# Minibinder mutations against an NmrA family transcriptional regulator

The target is a bacterial NmrA family transcriptional regulator.

Target sequence: MVLITCGNGKFGRRLASHLRARRMEVRVGSRQGNPAFDWSDEASWEPALEGVSQVAVVYVPDLAIPGAAETVGRFAERARGRRLMLLSGRGEKGAQAAEAATLAVDSRATVLRCAWFSQNFSESFFQDGILDGELCLPVEKVFEPFVDLDDVAEVGAKALVEGEFLGEVLDLTGPQLMTFPQAVAEIAQAAGRDIGFRTVPLDEYASWISDADAQWLIRHLFAEVLDGRNAHLSDDLRRALGRDPRPFSVYARRATSLEAWRV

Starting binder: GERVYTPEEEEKFQRRVSRLERKLDEFYREIREELGDPESEEAREVRRKYEEFKRLLEKYRREGIPDERARNYLYVSINVYILKAKYM

This is the structural model for those sequences.
């Protein structure tokens, strides 16, 4: 049985689908699960691990949150003897700390260090701007190698089922560097719609967020993580897949065929 | 704002209000099931925020398209809240 901690998100659903297609039994970790899983309630961890041989470690809300690396490390200790895969993020100091904490407990853990997901444009709050014909964000010129989440989930399933990539940190990027306006332009072309992009100052964007923790995370992501530090490609996704990664244009056409941006 | 909005701009805004409301209602149903105890502090806070956003959506459904700053606050606030609360 494979446990996916916090398995109801974009990644967890795709990973569960890939695992079930391989006839694996999947436990979707959530606060309403049976048994329940909650990162903030350590008493929930051991019951959720009962009968589990593999774990996809997905931390919420984000590994950048102070204390996340320590929490993930304590979880990894409780999960000893199981095959671990950690979902991580490129260029995030907290994520790198969580990688180190996990590997210190289990040197055979697999780490999926991911670029920003293409699916943020079709399944997150970016979607509304696209539906309205203009996406407004505090970013413009930074290049990001957006990665298709279905490709990431395929690699995750290989790591968990076949035991591939033990002890490896896989640097998972899409096949091309793109700015956010360029990504929106590709979506516009695929959807056959006039869709624009408008940059706003970060302070103005953040002023629309009343929750201090959420505002901090948004500032961290757009000011620090998206500062150009990730503007390089890696061959790891192609190598792990055994095929070329899905380019953004293919993702955009698929999302269009699934009516993700139908007004 | 100061602007006079076209019927097309108003209709587009009202479609977005409806979409945000459906998204918020679906999220609220899901999170209530996940939290279990409706009287927990966390469940009460989730309910309070849900009701707050429902009031804003109803206000703008009734009053029509507001200025750009108010629209962006509405759009970003609801989506960021849903994102944060999903990941608790």
């Amino acid at each position: 049985m494979v446990l996916i901690t916090c398995g109801n998100g974009k990644f967890g659903r795709r990973l569960a689908s890939h695992l079930r297609a391989r006839r694996m039994e999947v436990r979707v970790g959530s606060r309403q699960g049976n048994p329940a899983f909650d990162w903030s309630d350590e008493a929930s961890w051991e019951p959720a691990l009962e009968g589990v041989s593999q774990v996809a470690v997905v931390y919420v809300p984000d590994l950048a949150i102070p204390g996340a690396a320590e929490t993930v490390g304590r979880f990894a200790e409780r999960a000893r003897g199981r095959r671990l895969m950690l979902l991580s993020g490129r260029g995030e100091k907290g994520a790198q700390a969580a990688e180190a904490a996990t590997l210190a407990v289990d040197s055979r853990a697999t780490v999926l260090r991911c670029a920003w997901f293409s699916q943020n444009f079709s399944e997150s709050f970016f979607q509304d701007g696209i539906l309205d014909g203009e996406l407004c964000l505090p970013v413009e010129k930074v290049f990001e190698p957006f990665v298709d989440l279905d490709d990431v989930a395929e690699v995750g399933a290989k790591a968990l089922v076949e035991g591939e990539f033990l002890g490896e940190v896989l640097d998972l990027t899409g096949p091309q560097l793109m700015t956010f306006p360029q990504a929106v332009a590709e979506i516009a072309q695929a959807a056959g719609r006039d869709i624009g992009f408008r940059t706003v100052p970060l302070d103005e964007y953040a002023s629309w967020i009343s929750d201090a923790d959420a505002q901090w995370l948004i500032r961290h992501l757009f000011a620090e993580v998206l500062d150009g530090r990730n503007a390089h490609l890696s061959d790891d996704l192609r190598r792990a897949l055994g095929r070329d990664p899905r380019p953004f244009s293919v993702y955009a056409r698929r999302a269009t065929s699934l009516e993700a941006w139908r007004v | 704002g100061e602007r006079v909005y076209t019927p097309e701009e108003e209709e587009k805004f009202q479609r977005r209000v409806s979409r945000l409301e459906r998204k918020l209602d679906e999220f609220y149903r899901e999170i209530r099931e996940e939290l279990g105890d409706p009287e927990s502090e966390e469940a009460r806070e989730v309910r309070r925020k849900y009701e707050e956003f429902k009031r804003l959506l109803e206000k703008y459904r009734r009053e029509g398209i507001p200025d750009e700053r108010a629209r962006n606050y509405l759009y970003v606030s609801i989506n960021v809240y849903i994102l944060k609360a999903k990941y608790m």

All structures and outcomes here are computed predictions, with no measured affinities behind them.

## Trial 1: Arg19→Leu + Leu35→Phe + Arg69→Glu + Asn72→Asp

Each trial mutates the template, the best binder so far. In helix 1, Arg19 forms salt bridges with target Asp128 and Asp132, while Leu35 grazes target Arg31 and Gln32. In helix 3, Asn72 rests on target Trp208 and Arg69 brushes it.

The variant is predicted to bind more weakly and is dropped. No reliable pose emerges, so contacts cannot explain the result, though making the binder more negative may suit this acidic surface poorly.

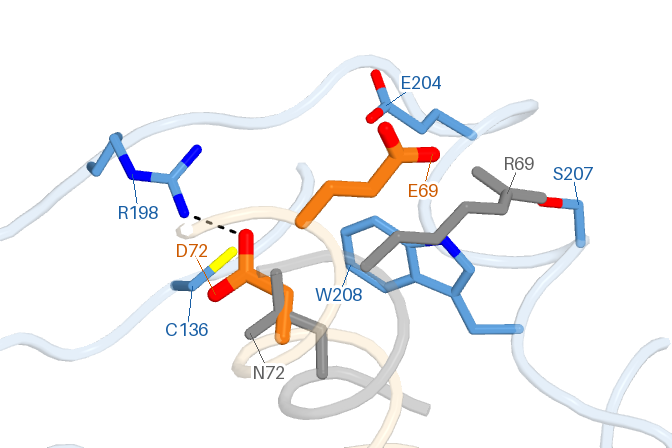
Asn72→Asp and Arg69→Glu near target Arg198, Glu204 and Trp208, with old side chains gray, new ones orange and target residues blue. Only one of the repeated predictions is pictured each time, with dashes for its possible hydrogen bonds; the discussion ignores those that don't recur across predictions.

## Trial 2: Gly36→Leu + Asn72→Leu + Asn79→Lys + Met88→Trp

Loop residues Gly36 and Met88 only skim the target. Asn72 lies against target Trp208, and Asn79, also in helix 3, contacts target Phe125 and hydrogen-bonds to Asp128.

Predicted binding is essentially unchanged, and the template stays. Leu72 adds target Cys136, Lys79 pairs with target Asp128, and Trp88 covers target Pro61, Ile65 and Leu217. Binder Ser77 loses its backbone bond to target Trp208, perhaps offsetting these additions.

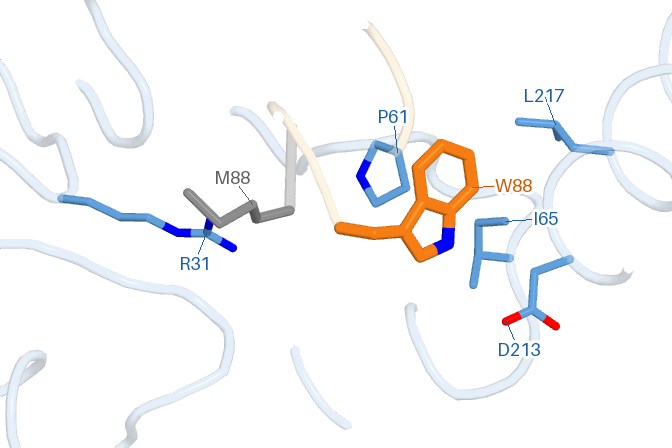
Met88→Trp with target Pro61, Ile65 and Leu217.

## Trial 3: Arg19→Met + Lys23→Ala + Val80→Met + Tyr87→Ile

Arg19 and Lys23 both form salt bridges with target Asp128. Val80 in helix 3 contacts target Ile209, and loop residue Tyr87 lies on target Val60 and Pro61.

The set is predicted to be neutral and is not kept. Met19 and Ala23 give up the salt bridges, Ile87 preserves the loop contacts, and Met80 extends to target Phe125, Ala214 and Ile218. Extra hydrophobic packing may compensate for the lost charge pairs.

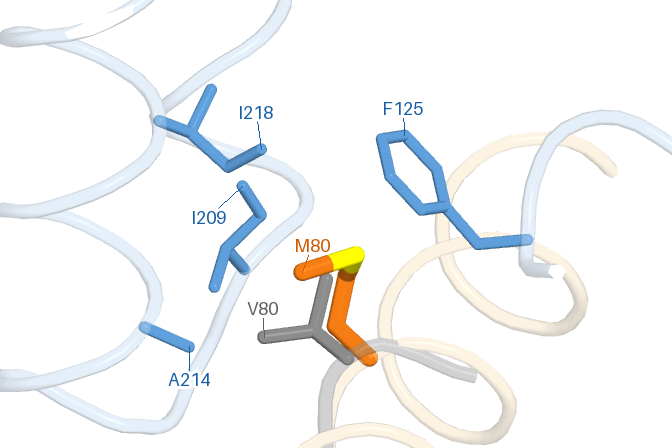
Val80→Met among target Phe125, Ile209, Ala214 and Ile218.

## Trial 4: Lys84→Tyr

Lys84, near the end of helix 3, forms a salt bridge with target Asp211.

This mutant is predicted to bind far more tightly and becomes the template. Tyr84 packs against target Asp213, Ala214 and Leu217, and binder Ser77 switches its hydrogen bond to target Ser210. Covering this partly hydrophobic helix surface with a ring is probably worth more than the salt bridges lost here and in helix 1.

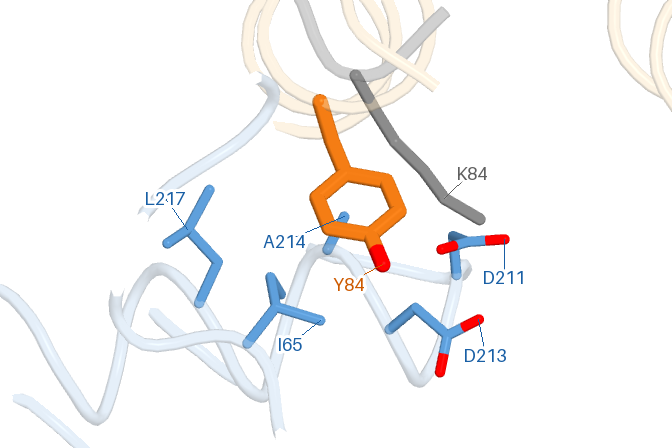
Lys84→Tyr beside target Asp211, Asp213, Ala214 and Leu217.

## Trial 5: Arg19→Ile + Leu20→Trp + Ser77→Pro + Val80→Ala

Arg19 bonds to target Asp128, which Leu20 just reaches. Ser77 hydrogen-bonds to target Ser210, and Val80 now sits among target Phe125, Ile209 and Ile218.

The combination is expected to hurt and is discarded. The binder adopts a different pose, with Trp20 and Pro77 against target Asp128, Ile19 on target Leu131, and Ala80 making no lasting contact. Proline may distort helix 3, while alanine probably leaves the hydrophobic patch underfilled.

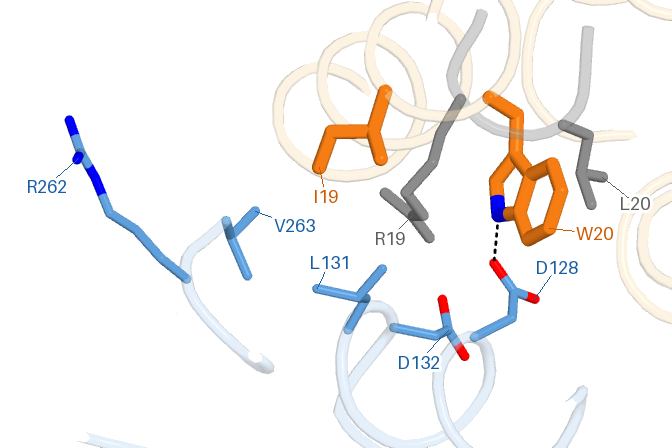
Arg19→Ile and Leu20→Trp near target Asp128, Leu131 and Asp132.

## Trial 6: Lys23→Arg + Ala70→Gly + Ser77→Gly + Tyr84→Arg

Lys23 grazes target Phe125, and Ala70 has no regular partner. Ser77 bonds to target Ser210, while Tyr84 covers target Asp213, Ala214 and Leu217.

Predicted binding is sharply reduced, so the template stands. Without a dependable pose there are no new contacts to read. Losing the tyrosine is a likely cause, and the glycines could also loosen helix 3.

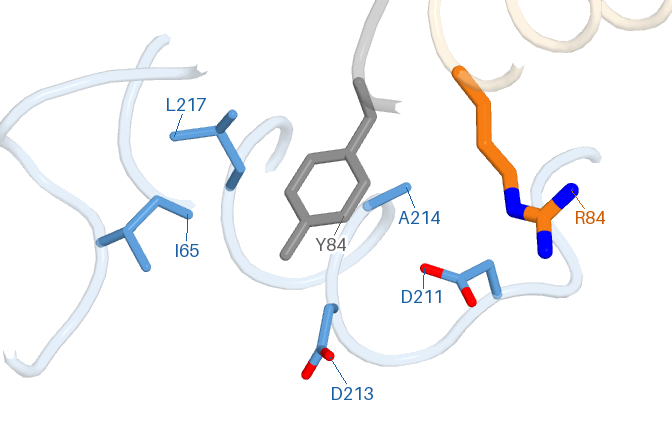
Tyr84→Arg near target Asp211, Asp213, Ala214 and Leu217.

## Trial 7: Tyr73→Lys + Ser77→Asp

These residues lie a turn apart in helix 3. Tyr73 leans on target Trp208 and Ser210, and Ser77 hydrogen-bonds to the same serine.

The pair comes out ahead in the prediction and is carried forward. Lys73 lies along target Trp208 and bonds to its backbone. Asp77 contacts target Trp208 and Ile209 and bonds to both backbone and side chain of Ser210, while binder Asn72 gains a bond to target Arg198. A lysine donor and an aspartate acceptor plausibly complement the exposed backbone here, though their contributions are not separated.

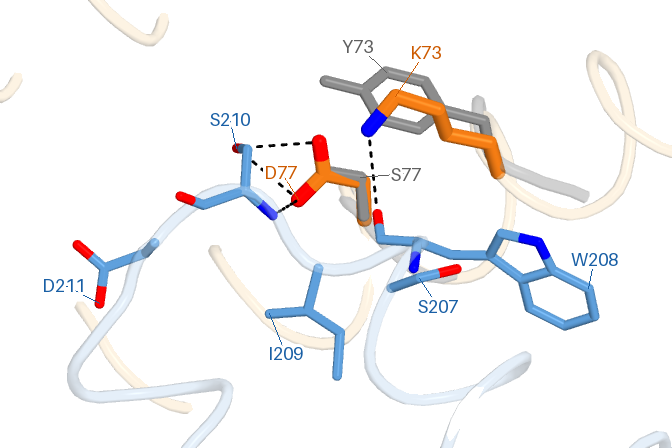
Ser77→Asp and Tyr73→Lys along target Trp208, Ile209 and Ser210.

## Trial 8: Asn72→Phe + Asp77→Ala + Tyr81→Gln + Tyr87→Met

Asn72 hydrogen-bonds to target Arg198, and Asp77 to target Ser210. Tyr81 brushes target Asp211, and Tyr87 rests on target Val60 and Pro61.

This variant falls far behind in the prediction and is set aside. Phe72 spreads over target Glu134, Cys136, Arg198 and Trp208, but Ala77 scarcely reaches the target. Gln81 stays peripheral, Met87 keeps only target Pro61, and binder Lys12 leaves target Asp132. Losing the Asp77 hydrogen bonds is a plausible contributor.

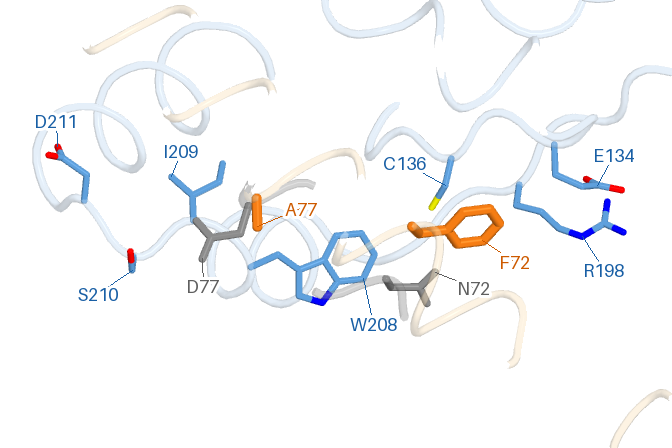
Asn72→Phe and Asp77→Ala with target Arg198, Trp208 and Ser210.

## Trial 9: Glu42→Val + Tyr87→Phe

Glu42 in helix 2 makes only glancing contact with target Arg31. Tyr87 lies on target Val60 and Pro61.

The prediction shows no real change, and the template is retained. Val42 has no consistent partner, and Phe87 keeps the tyrosine's contacts. Neither the glutamate nor the hydroxyl seems essential.

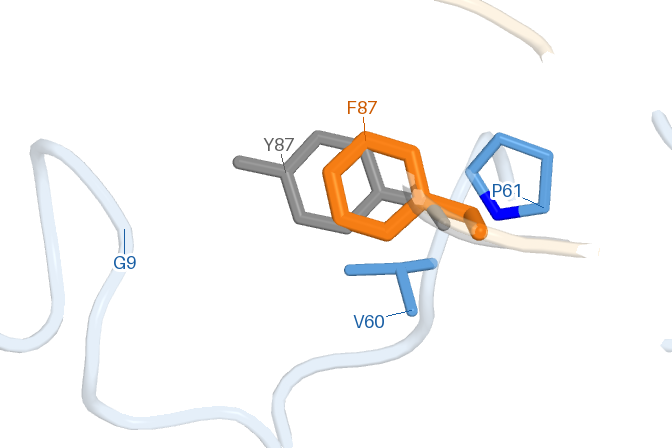
Tyr87→Phe beside target Gly9, Val60 and Pro61.

## Trial 10: Lys12→Tyr + Arg69→His

Lys12 in helix 1 lies against target Asp132 and bonds to its backbone. Arg69 skims target Ser207 and Trp208.

Much weaker binding is predicted, and both mutations are dropped. Tyr12 bonds to the backbone of target Leu131 and Asp132, and His69 bonds to target Trp208. Elsewhere, binder Arg19 loses its backbone bond to target Asp128, and Asn72 its bond to target Arg198. The contacts do not readily explain so large a fall, but removing positive charge may matter.

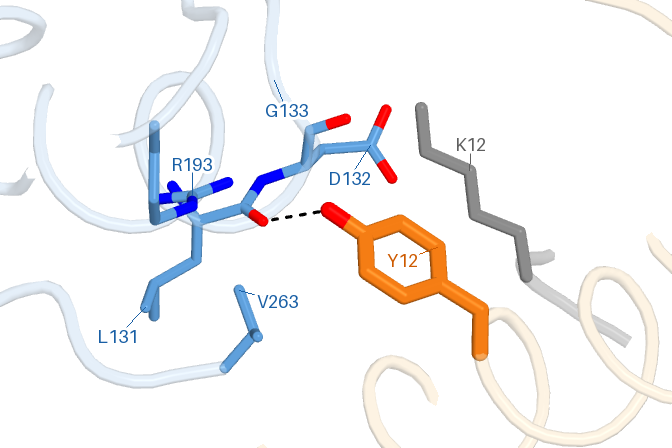
Lys12→Tyr near target Leu131, Asp132 and Val263.

## Trial 11: Arg69→Glu + Lys73→Tyr

Arg69 sits at the fringe of target Trp208, whose backbone accepts a hydrogen bond from binder Lys73.

The pair is predicted to be strongly deleterious and is not adopted. Glu69 remains marginal, and Tyr73 contacts target Trp208 and Ser210 without the backbone bond. Binder Asn72 again loses target Arg198. The missing bonds and the more negative charge could both contribute.

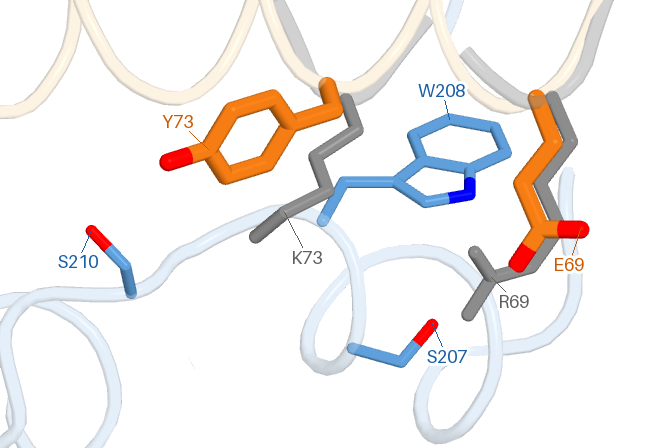
Lys73→Tyr and Arg69→Glu by target Ser207, Trp208 and Ser210.

## Trial 12: Val76→Thr + Leu83→Phe + Ala85→Lys + Met88→Leu

In helix 3, Val76 nestles against target Tyr205, Trp208 and Ile209, Leu83 contacts target Phe125, and Ala85 has no steady partner. Met88 makes a backbone hydrogen bond with target Arg31.

Predicted binding is improved, and all four enter the template. Thr76 and Phe83 keep their predecessors' partners, Lys85 stays free, and Leu88 only skims the target. Binder Lys12 gains a salt bridge with target Asp132, and Tyr81 settles on target Asp211. Aromatic packing on Phe125 or the added positive charge might explain the gain, but neither is isolated.

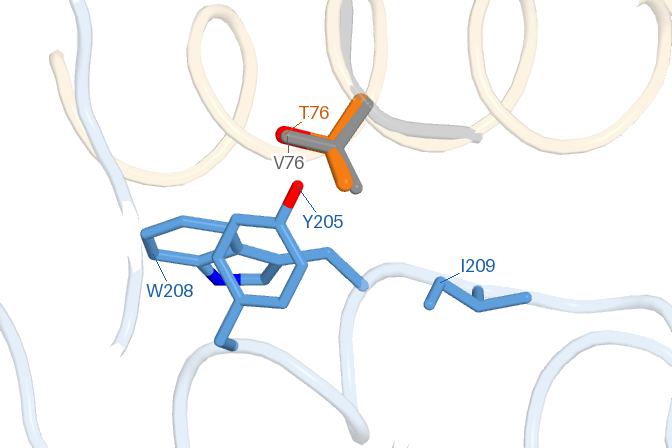
Val76→Thr against target Tyr205, Trp208 and Ile209.

## Trial 13: Leu20→Asn + Glu42→Ala + Asn79→Asp + Phe83→Leu

Leu20 and Asn79 both contact target Asp128, the latter through a hydrogen bond. Glu42 now pairs with target Arg31, and Phe83 rests on target Phe125.

The prediction puts this variant behind the template, which stays. Asn20 and Ala42 largely lose contact, while Leu83 still meets target Phe125. Asp79 places a negative charge beside target Asp128, making repulsion a likely factor.

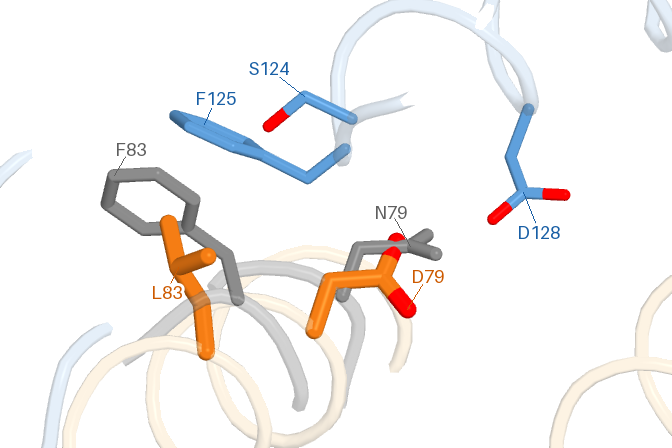
Asn79→Asp and Phe83→Leu near target Ser124, Phe125 and Asp128.

## Trial 14: Lys73→Tyr + Phe83→Leu

Lys73 bonds to the backbone of target Trp208, and Phe83 contacts target Phe125.

Restoring both starting residues is expected to hurt, so neither is kept. Tyr73 and Leu83 touch the same partners, but the backbone bond disappears. Binder Asp77 also slips off target Trp208, and Asn79 off target Phe125, suggesting a looser fit along helix 3.

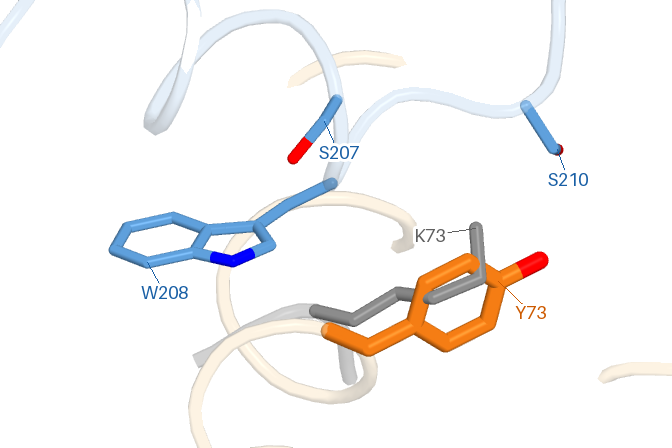
Lys73→Tyr beside target Ser207, Trp208 and Ser210.

## Trial 15: Leu20→Met + Glu33→Asp + Glu42→Tyr + Tyr84→Glu

Leu20 contacts target Asp128, Glu33 grazes target Gln32, and Glu42 pairs with target Arg31. Tyr84 covers target Pro61, Asp213, Ala214 and Leu217.

The variant is predicted to bind far more weakly and is discarded. Met20, Asp33 and Tyr42 make little or no contact. Glu84 gives up the ring's packing and brings a like charge near target Asp211, probably the main cost given trial 4.

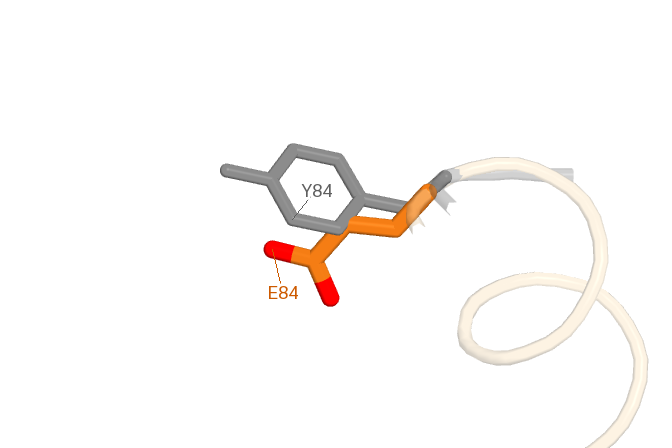
Tyr84→Glu with the old binder laid onto the new pose and no target residue close enough to draw.

## Trial 16: Lys73→Glu + Asn79→Trp

Lys73 bonds to the backbone of target Trp208. Asn79 contacts target Phe125 and bonds to target Asp128.

Predicted binding is reduced, leaving the template in place. Trp79 preserves those interactions and adds target Ser124. Glu73 still touches target Trp208 but cannot donate the hydrogen bond, and binder Asn72 loses target Arg198. The charge reversal seems the likelier cause.

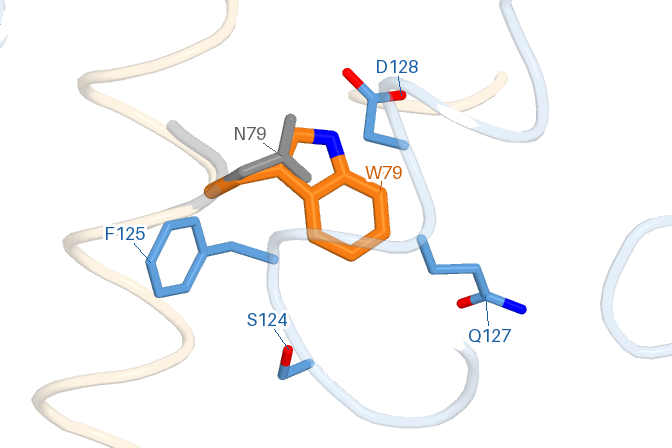
Asn79→Trp with target Ser124, Phe125 and Asp128.

## Trial 17: Phe83→Tyr

Phe83 lies against target Phe125.

The mutation is predicted to be neutral and is not carried forward. Tyr83 keeps that contact and also reaches target Ser124, so there appears to be room for a hydroxyl but little use for it.

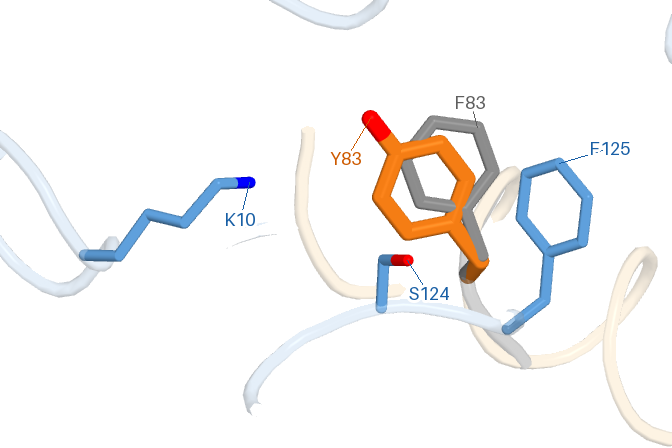
Phe83→Tyr near target Lys10, Ser124 and Phe125.

## The best design and what the target wants

The best design comes from trial 12 and carries Tyr73→Lys + Val76→Thr + Ser77→Asp + Leu83→Phe + Lys84→Tyr + Ala85→Lys + Met88→Leu. It is predicted to bind far more tightly than the starting binder, with a confidently modelled interface.

Final binder: GERVYTPEEEEKFQRRVSRLERKLDEFYREIREELGDPESEEAREVRRKYEEFKRLLEKYRREGIPDERARNKLYTDINVYIFYKKYL

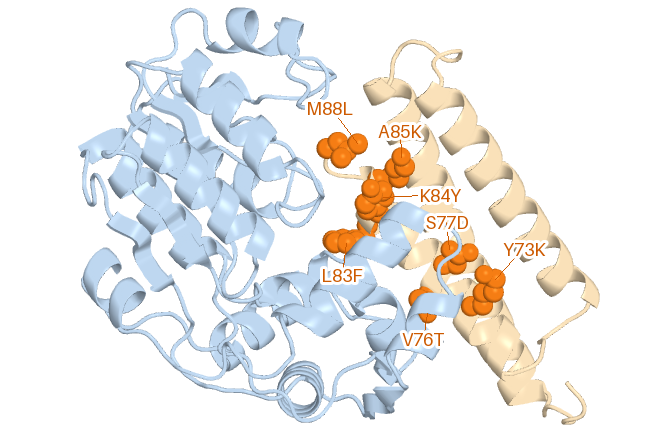
The final complex, with the target pale blue, the binder pale orange and side chains that differ from the start as orange spheres.

The predictions favor an interface carried by binder helix 3. The firmest preference is Tyr84 over target Ala214 and Leu217, the only gain traced to a single mutation. Next comes the pairing of Lys73 and Asp77, which hydrogen-bond to target Trp208 and Ser210.

Around these, the predictions favor Thr or Val at binder position 76 against target Tyr205, Trp208 and Ile209, and a hydrophobic residue such as Val or Met at 80. Phe and Tyr serve equally at 83 against target Phe125. Position 79 suits a hydrogen-bond donor facing target Asp128. In helix 1, Lys12, Arg16 and Arg19 complement target Asp128 and Asp132, although Arg19 can be lost in a neutral combination. Positions 42 and 87 appear more forgiving.

The predictions disfavor charged residues at binder position 84, an acid at 79, Tyr or Glu at 73, and Pro, Gly or Ala at 77. Every variant replacing Lys12 or Arg69 also falls behind. Most of these warnings come from combined mutations, so individual blame remains uncertain.